Reading a nanobody interface on an anti-sigma factor antagonist

The surface covered here is a mostly helical face of an anti-sigma factor antagonist from Pseudomonadota, with a little loop at its edges. It mixes leucines and other oily side chains with small polar residues and charges of both signs. The binder is a 121-residue nanobody.

Target sequence: MSVSIHTQTQGQIAKIKLKGRFNFSAHREFRDAYTSALTDAQVKSFEIDMQDVDYIDSSALGMLLLLKERADAERKEIQIVRCSPVVLDVFKVANFKNLFKIS

Starting nanobody: QVQLVESGGRLVQTGGSLRLSCAASGDVSRIELMGWFRQAPGKEREFVAAIIWSRGRTYYADSVAGRFTISRDNAKNTVALQMNSLKPEDTAIYYCAAWAEPTPTGESEYWGQGTQVTVSS

Predicted structure:
């Protein structure tokens, strides 16, 4: 099963909630989910909610780096929240805490 | 399919410099991002550097920022990692990786076999 992606803008925050298996098969859906918010002048940051992500792999790291590049070009911040221990282990392996605000 | 071949790893003294190369072949038009990861003995694989293929923007781990430079040669589909001011803690197997537009079967991530870098004190 592919990842389910739900988006919602609250104030200045574009919230993207992921559910299921976040791997590179979700590449287009993830890009589509954040694209309009990238150019929305009212949006200042992204919140990527991973509470319901039960699988993430190194292929998903590229998707996050691409979002990082595009958000930086628009001067928008990214926060990744509610990571499970499994997801945190992947981010530790990739040393991503130096690139993203993870809580 | 994309194939990645690293080269250039060797023994070098502390303070020295080394340049790694990664040649991509196959469906290279699908590549969106390339990068380098490394794995030191007894440690987990960690991110080193990445370059966005379309715009050339680069990202670096804090431990290597200012010392390493990632670059690309689009005509040859090659990514290089210039490593300056090397320290013993940079000793690791260095892996080239690429992330590409997924195929219909979902294939999107590719890794090389690795090249050993050893920095002597």
């Amino acid at each position: 099963m592919s990842v389910s992606i739900h988006t919602q803008t609250q104030g200045q925050i574009a919230k993207i909630k992921l559910k299921g298996r976040f791997n590179f098969s979700a590449h287009r859906e993830f890009r589509d989910a954040y694209t309009s918010a990238l150019t929305d002048a009212q949006v200042k940051s992204f919140e990527i909610d991973m509470q319901d992500v039960d699988y993430i792999d190194s292929s998903a790291l590229g998707m996050l780096l691409l979002l990082k590049e595009r958000a930086d070009a628009e001067r928008k911040e990214i926060q990744i929240v509610r990571c499970s221990p499994v997801v945190l282990d992947v981010f530790k392996v990739a040393n991503f805490k130096n690139l993203f605000k993870i809580s | 399919q994309v194939q990645l071949v690293e080269s250039g790893g060797r023994l070098v003294q502390t303070g020295g410099s080394l340049r790694l190369s990664c040649a991509a072949s196959g469906d290279v038009s699908r590549i969106e991002l390339m990068g380098w990861f490394r794995q030191a003995p007894g440690k987990e694989r960690e991110f080193v550097a990445a370059i966005i293929w379309s715009r050339g923007r680069t990202y670096y781990a804090d431990s290597v920022a200012g010392r390493f430079t990632i670059s690309r040669d689009n005509a040859k589909n090659t990514v290089a990692l210039q490593m300056n001011s090397l320290k013993p803690e940079d000793t690791a197997i260095y892996y080239c990786a690429a992330w590409a537009e997924p195929t219909p079967t979902g294939e999107s991530e590719y890794w090389g076999q690795g090249t050993q870098v050893t920095v002597s004190s």

Residues are numbered sequentially along each chain, not by an antibody scheme. Every structure and every effect on binding described here comes from computation, with no experiment behind it. Each candidate is compared with the parent sequence, meaning the best design up to that point.

The first candidate is L33H, in the nanobody's CDR1. The starting design has no reliable docked position, so we cannot say what L33 touches. In silico, the variant's affinity declines relative to the parent. It also fails to dock convincingly, leaving no contacts to explain the drop, and the starting sequence stays.

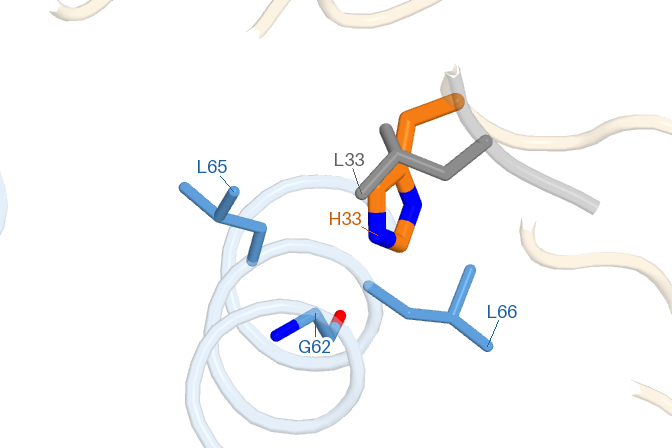
L33H near target G62, L65 and L66, with the old side chain in gray, the new one in orange and the target's residues in blue. Dashes in these pictures mark polar contacts in a single prediction; the text counts only contacts that most of the models share.

Next is G106D in CDR3, where the glycine's contacts are likewise unknown. Judged against the parent, it confers improved predicted binding and is carried forward. The model now settles on a pose, yet D106 makes no consistent contact with the target. One possibility is that replacing a flexible glycine helps organize the loop.

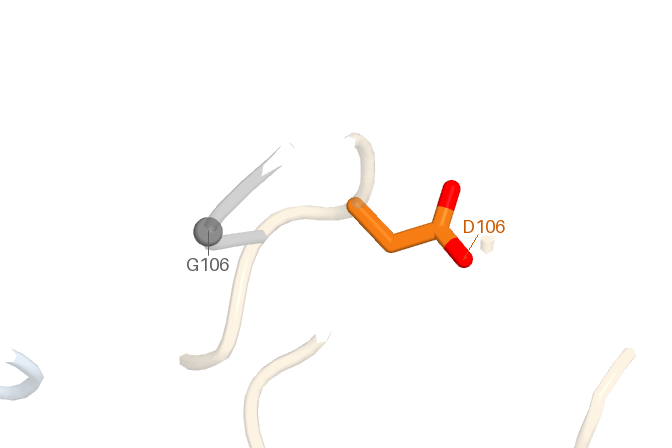
G106D, with the old binder laid onto the new pose and no target residue close enough to draw.

D106W replaces that aspartate, which has no lasting partner on the target, with the largest aromatic side chain. Introduced into the parent, it produces a predicted loss in binding. The tryptophan finds no partner either, so contacts do not account for the difference. A small, charged residue may simply suit this part of the loop, and D106 stays.

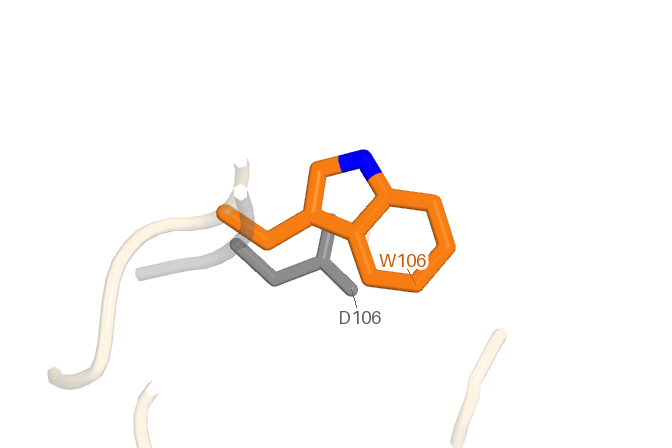
D106W, with no target residue close enough to draw.

R55Y changes a CDR2 arginine that forms a salt bridge with target E69. In the model, it makes for a much worse binder and is dropped. The nanobody no longer has a dependable pose. Tyrosine can hydrogen bond but has no positive charge to pair with a glutamate, which is the likely problem.

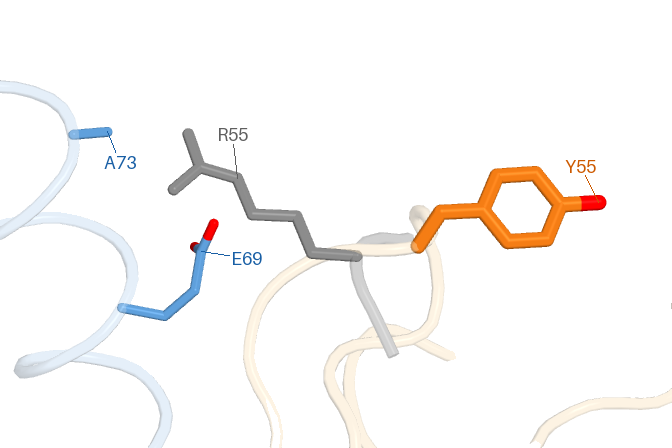
R55Y beside target E69 and A73.

I52L/R55E/P104K changes two CDR2 residues and one in CDR3. In the parent, I52 rests against target E69, R55 pairs with that same glutamate, and P104 grazes target R28. There is reason to expect that the trio makes binding far weaker, so it is set aside. Docking becomes uncertain again. R55E would put a negative charge by E69 and P104K a positive one by R28, both plausible sources of repulsion, but the blame cannot be divided among the three mutations.

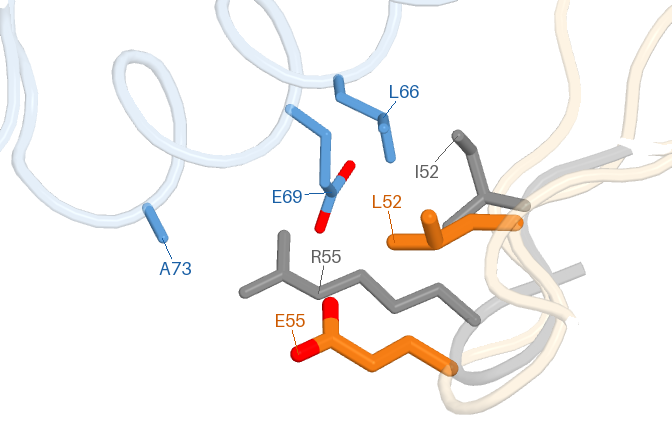
I52L and R55E, from I52L/R55E/P104K, near target L66, E69 and A73.

I52K puts a lysine in place of the isoleucine lying against target E69. If tested, it should come out far behind the parent, according to the prediction. No trustworthy pose remains, and I52 is retained. A positive charge near a glutamate sounds attractive, but this spot may need compact, nonpolar packing, and the nanobody's R55 already supplies a charge nearby.

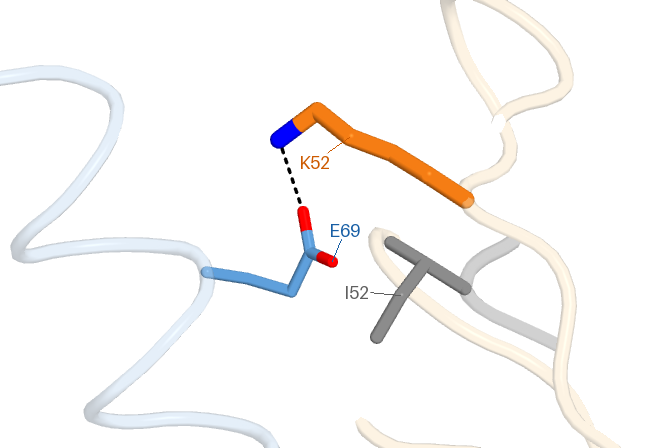
I52K beside target E69.

E109F alters a CDR3 glutamate that sits against target F24 and S59. Computed affinity improves over the parent, and the mutation is kept. F109 meets the same residues, while the nanobody's P102 gains contact with target H27 and R28. An aromatic ring is probably a better neighbor for F24 than a carboxylate, which is costly to shield from water.

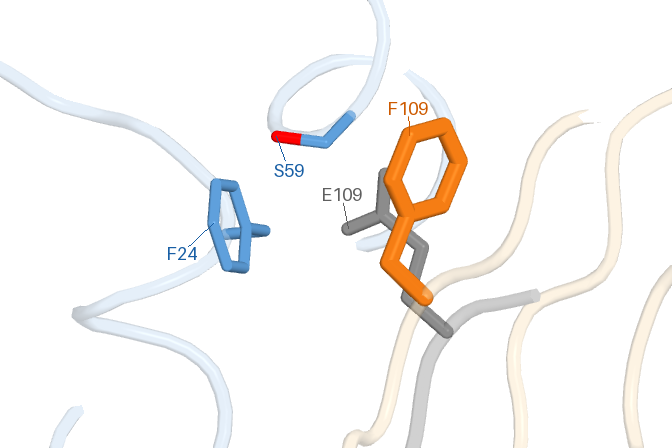
E109F with target F24 and S59.

E32A/S108G/F109M reaches into both CDR1 and CDR3. E32 forms salt bridges with target R31 and R70 and leans on L66, S108 lies against target H27 and hydrogen bonds to it, and F109 covers target F24 and S59. Together the mutations confer essentially no change in predicted binding, so the parent stands.

A32 only skims L66 and R70, G108 only skims H27, and M109 keeps F24 but loses S59. Meanwhile the nanobody's W99 picks up target H27 and L66, and its E101 forms a salt bridge with target R31. Gains and losses may be cancelling, so this does not show that each mutation is harmless alone.

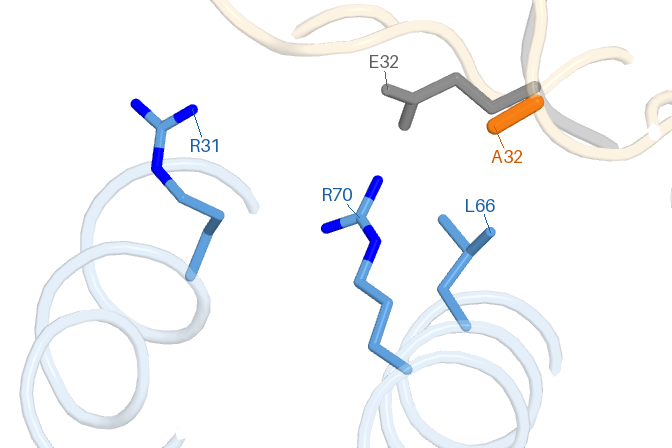
E32A, from E32A/S108G/F109M, with target R31, L66 and R70.

R57G removes a CDR2 side chain that forms salt bridges with target E69 and D72 while sitting near the like charge of K68. The mutation produces a loss in modelled binding and is discarded. Glycine has no stable contact with the target. Attraction to the acidic pair apparently outweighs any repulsion from the lysine.

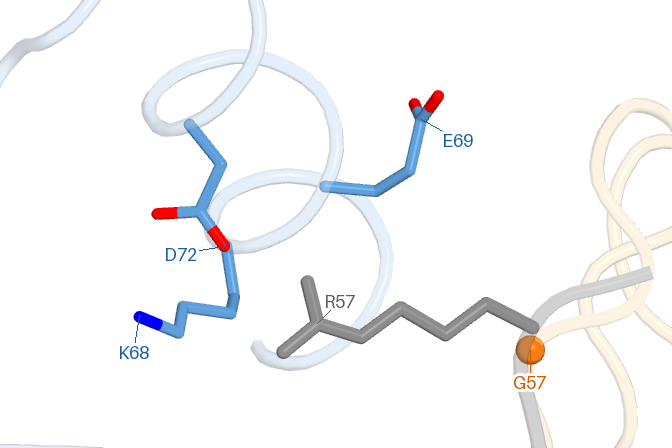
R57G near target K68, E69 and D72.

R55Y comes up again, now in a parent carrying F109, where R55 still pairs with target E69. It makes for a worse predicted binder and is not kept. This time the pose survives, with Y55 just brushing E69. The milder penalty may reflect extra support from CDR3, but the arginine is preferred in both backgrounds.

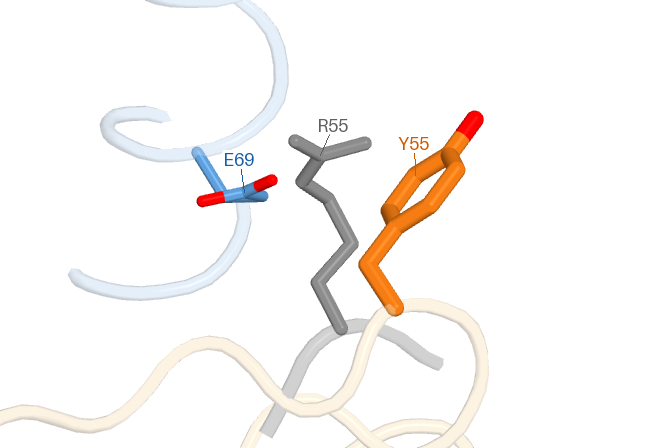
R55Y with target E69.

R57Y makes the same exchange at the arginine that bridges target E69 and D72 near K68. We can expect it to make binding weaker, and R57 stays. The tyrosine manages only a glancing contact with E69. Since both glycine and a large neutral ring fall short, charge seems to matter more here than filling space.

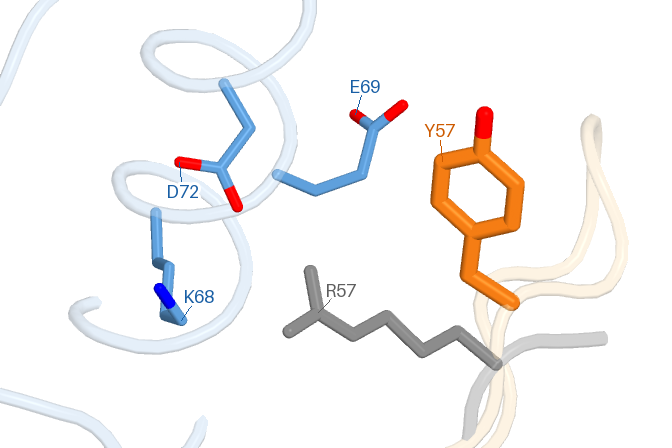
R57Y near target K68, E69 and D72.

A100L/P104Q/E107P lies entirely within CDR3. A100 lightly touches target H27, P104 rests on target R28, and E107 grazes target F24. The combination is predicted to come out ahead, and it becomes the new parent sequence. L100 still only brushes H27, Q104 keeps the R28 contact, and P107 has no regular partner. These contacts do not explain the gain. Moving a proline could reshape the loop, but no single mutation can take the credit.

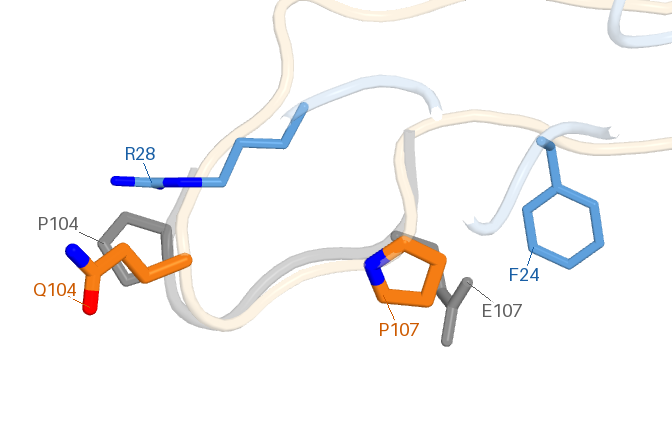
P104Q and E107P, from A100L/P104Q/E107P, near target F24 and R28.

Y59D changes a CDR2 tyrosine that lies across target L65 and L99. In silico, affinity falls far below the parent's, and the tyrosine is retained. The variant has no well-defined pose. Aspartate is short and charged, so it probably both uncovers the leucines and sits poorly beside them.

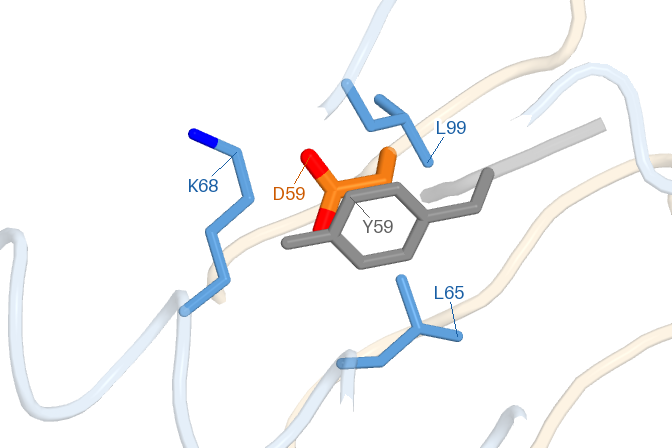
Y59D near target L65, K68 and L99.

S108G, on its own this time, removes the CDR3 serine that contacts and hydrogen bonds to target H27. It confers improved predicted binding and joins the parent sequence. G108 hardly reaches H27, but the nanobody's W99 now presses against that histidine. Its P107 also gains a backbone hydrogen bond to H27 and packs against target F24. Glycine may give the loop the room or flexibility to seat its neighbors better, repaying the lost serine bond.

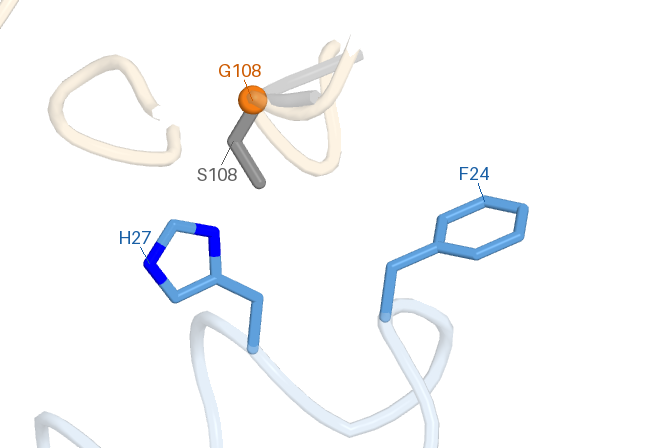
S108G near target F24 and H27.

A50V enlarges a CDR2 alanine that just reaches target L65. It produces a computed loss in binding and is left out. V50 makes no better contact with L65, while the nanobody's framework loses the contacts of F47 with L65 and of E46 with target V93. The branched side chain likely nudges its surroundings out of place.

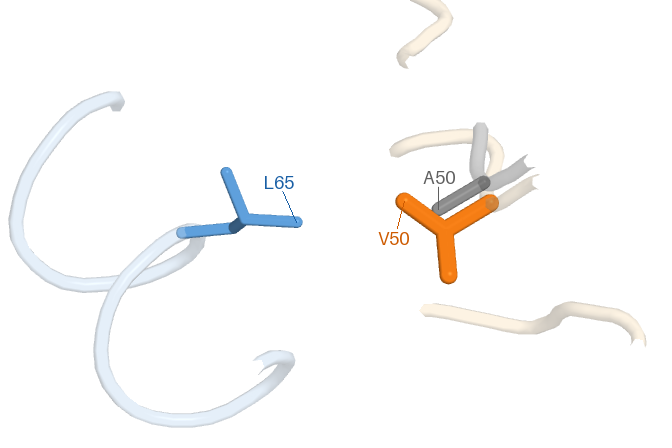
A50V beside target L65.

E32Y replaces the CDR1 glutamate that pairs with target R31 and R70 and touches L66. The model rates it a much worse binder, so E32 stays. Y32 keeps the L66 contact without the salt bridges, and the wider interface shifts. The nanobody's L33 loses target L66, E46 loses V93, and R57 loses its bridge to E69. New contacts from the nanobody's E44, Y59 and D62 to target V93, K68 and N98, respectively, do not compensate. Since alanine was tolerated here alongside other mutations, the ring's bulk may matter as well as the missing charge.

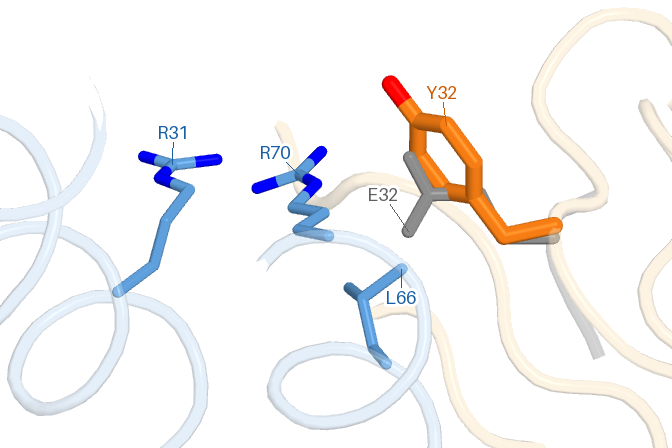
E32Y with target R31, L66 and R70.

L33V shortens the CDR1 leucine, which in this parent fits against target G62 and L66. There is reason to expect weaker binding, and L33 is kept. Valine holds L66 but no longer reaches G62. Elsewhere, the nanobody's F37 and F47 gain target L61 and L99, respectively, but its D62 loses target N95 and its R57 comes near the like charge of K68. With histidine also disfavored earlier, the position seems to need both leucine's reach and its nonpolar character.

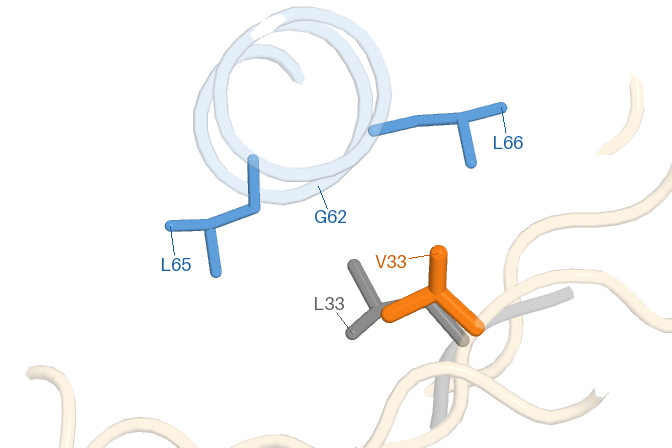
L33V near target G62, L65 and L66.

The best design overall carries A100L/P104Q/G106D/E107P/S108G/E109F, all in CDR3. It is predicted to bind far better than the starting nanobody, and its interface is modelled with confidence.

Final nanobody: QVQLVESGGRLVQTGGSLRLSCAASGDVSRIELMGWFRQAPGKEREFVAAIIWSRGRTYYADSVAGRFTISRDNAKNTVALQMNSLKPEDTAIYYCAAWLEPTQTDPGFYWGQGTQVTVSS

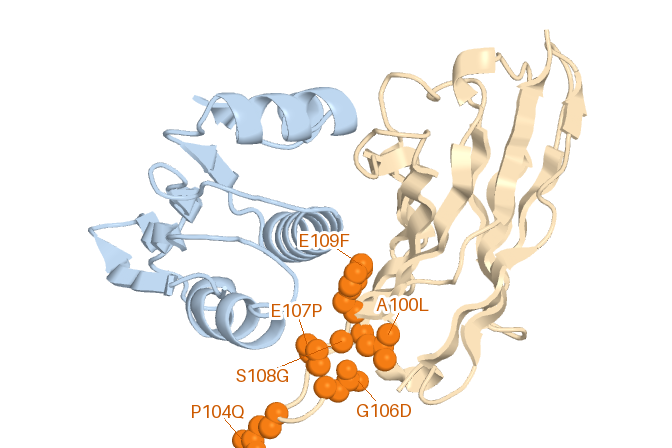
The whole final complex, with the target in pale blue, the nanobody in pale orange and the side chains that differ from the start as orange spheres.

For this target, the predictions favor matched charges around a nonpolar center. Target E69 and D72 call for positive side chains, supplied by the nanobody's R55 and R57, with a nonpolar I52 alongside. Target R31 and R70 pair with an acidic residue at binder position 32. Between these groups, the binder's L33 fits against target G62 and L66, and its aromatic Y59 covers L65 and L99. Framework residues F37, E46, F47, D62 and W111 extend the interface, though none was mutated.

Around target F24, H27, R28 and S59, the predictions favor a close-fitting CDR3, with an aromatic ring at 109, glycine at 108 and aspartate at the noncontacting position 106. The binder's W99, P102, Q104 and P107 complete that patch. The changes they disfavor are removing the positive charge at binder positions 55 or 57, putting lysine at 52 or aspartate at 59, swapping L33 for a shorter or more polar residue, and adding bulk at 32, 50 or 106.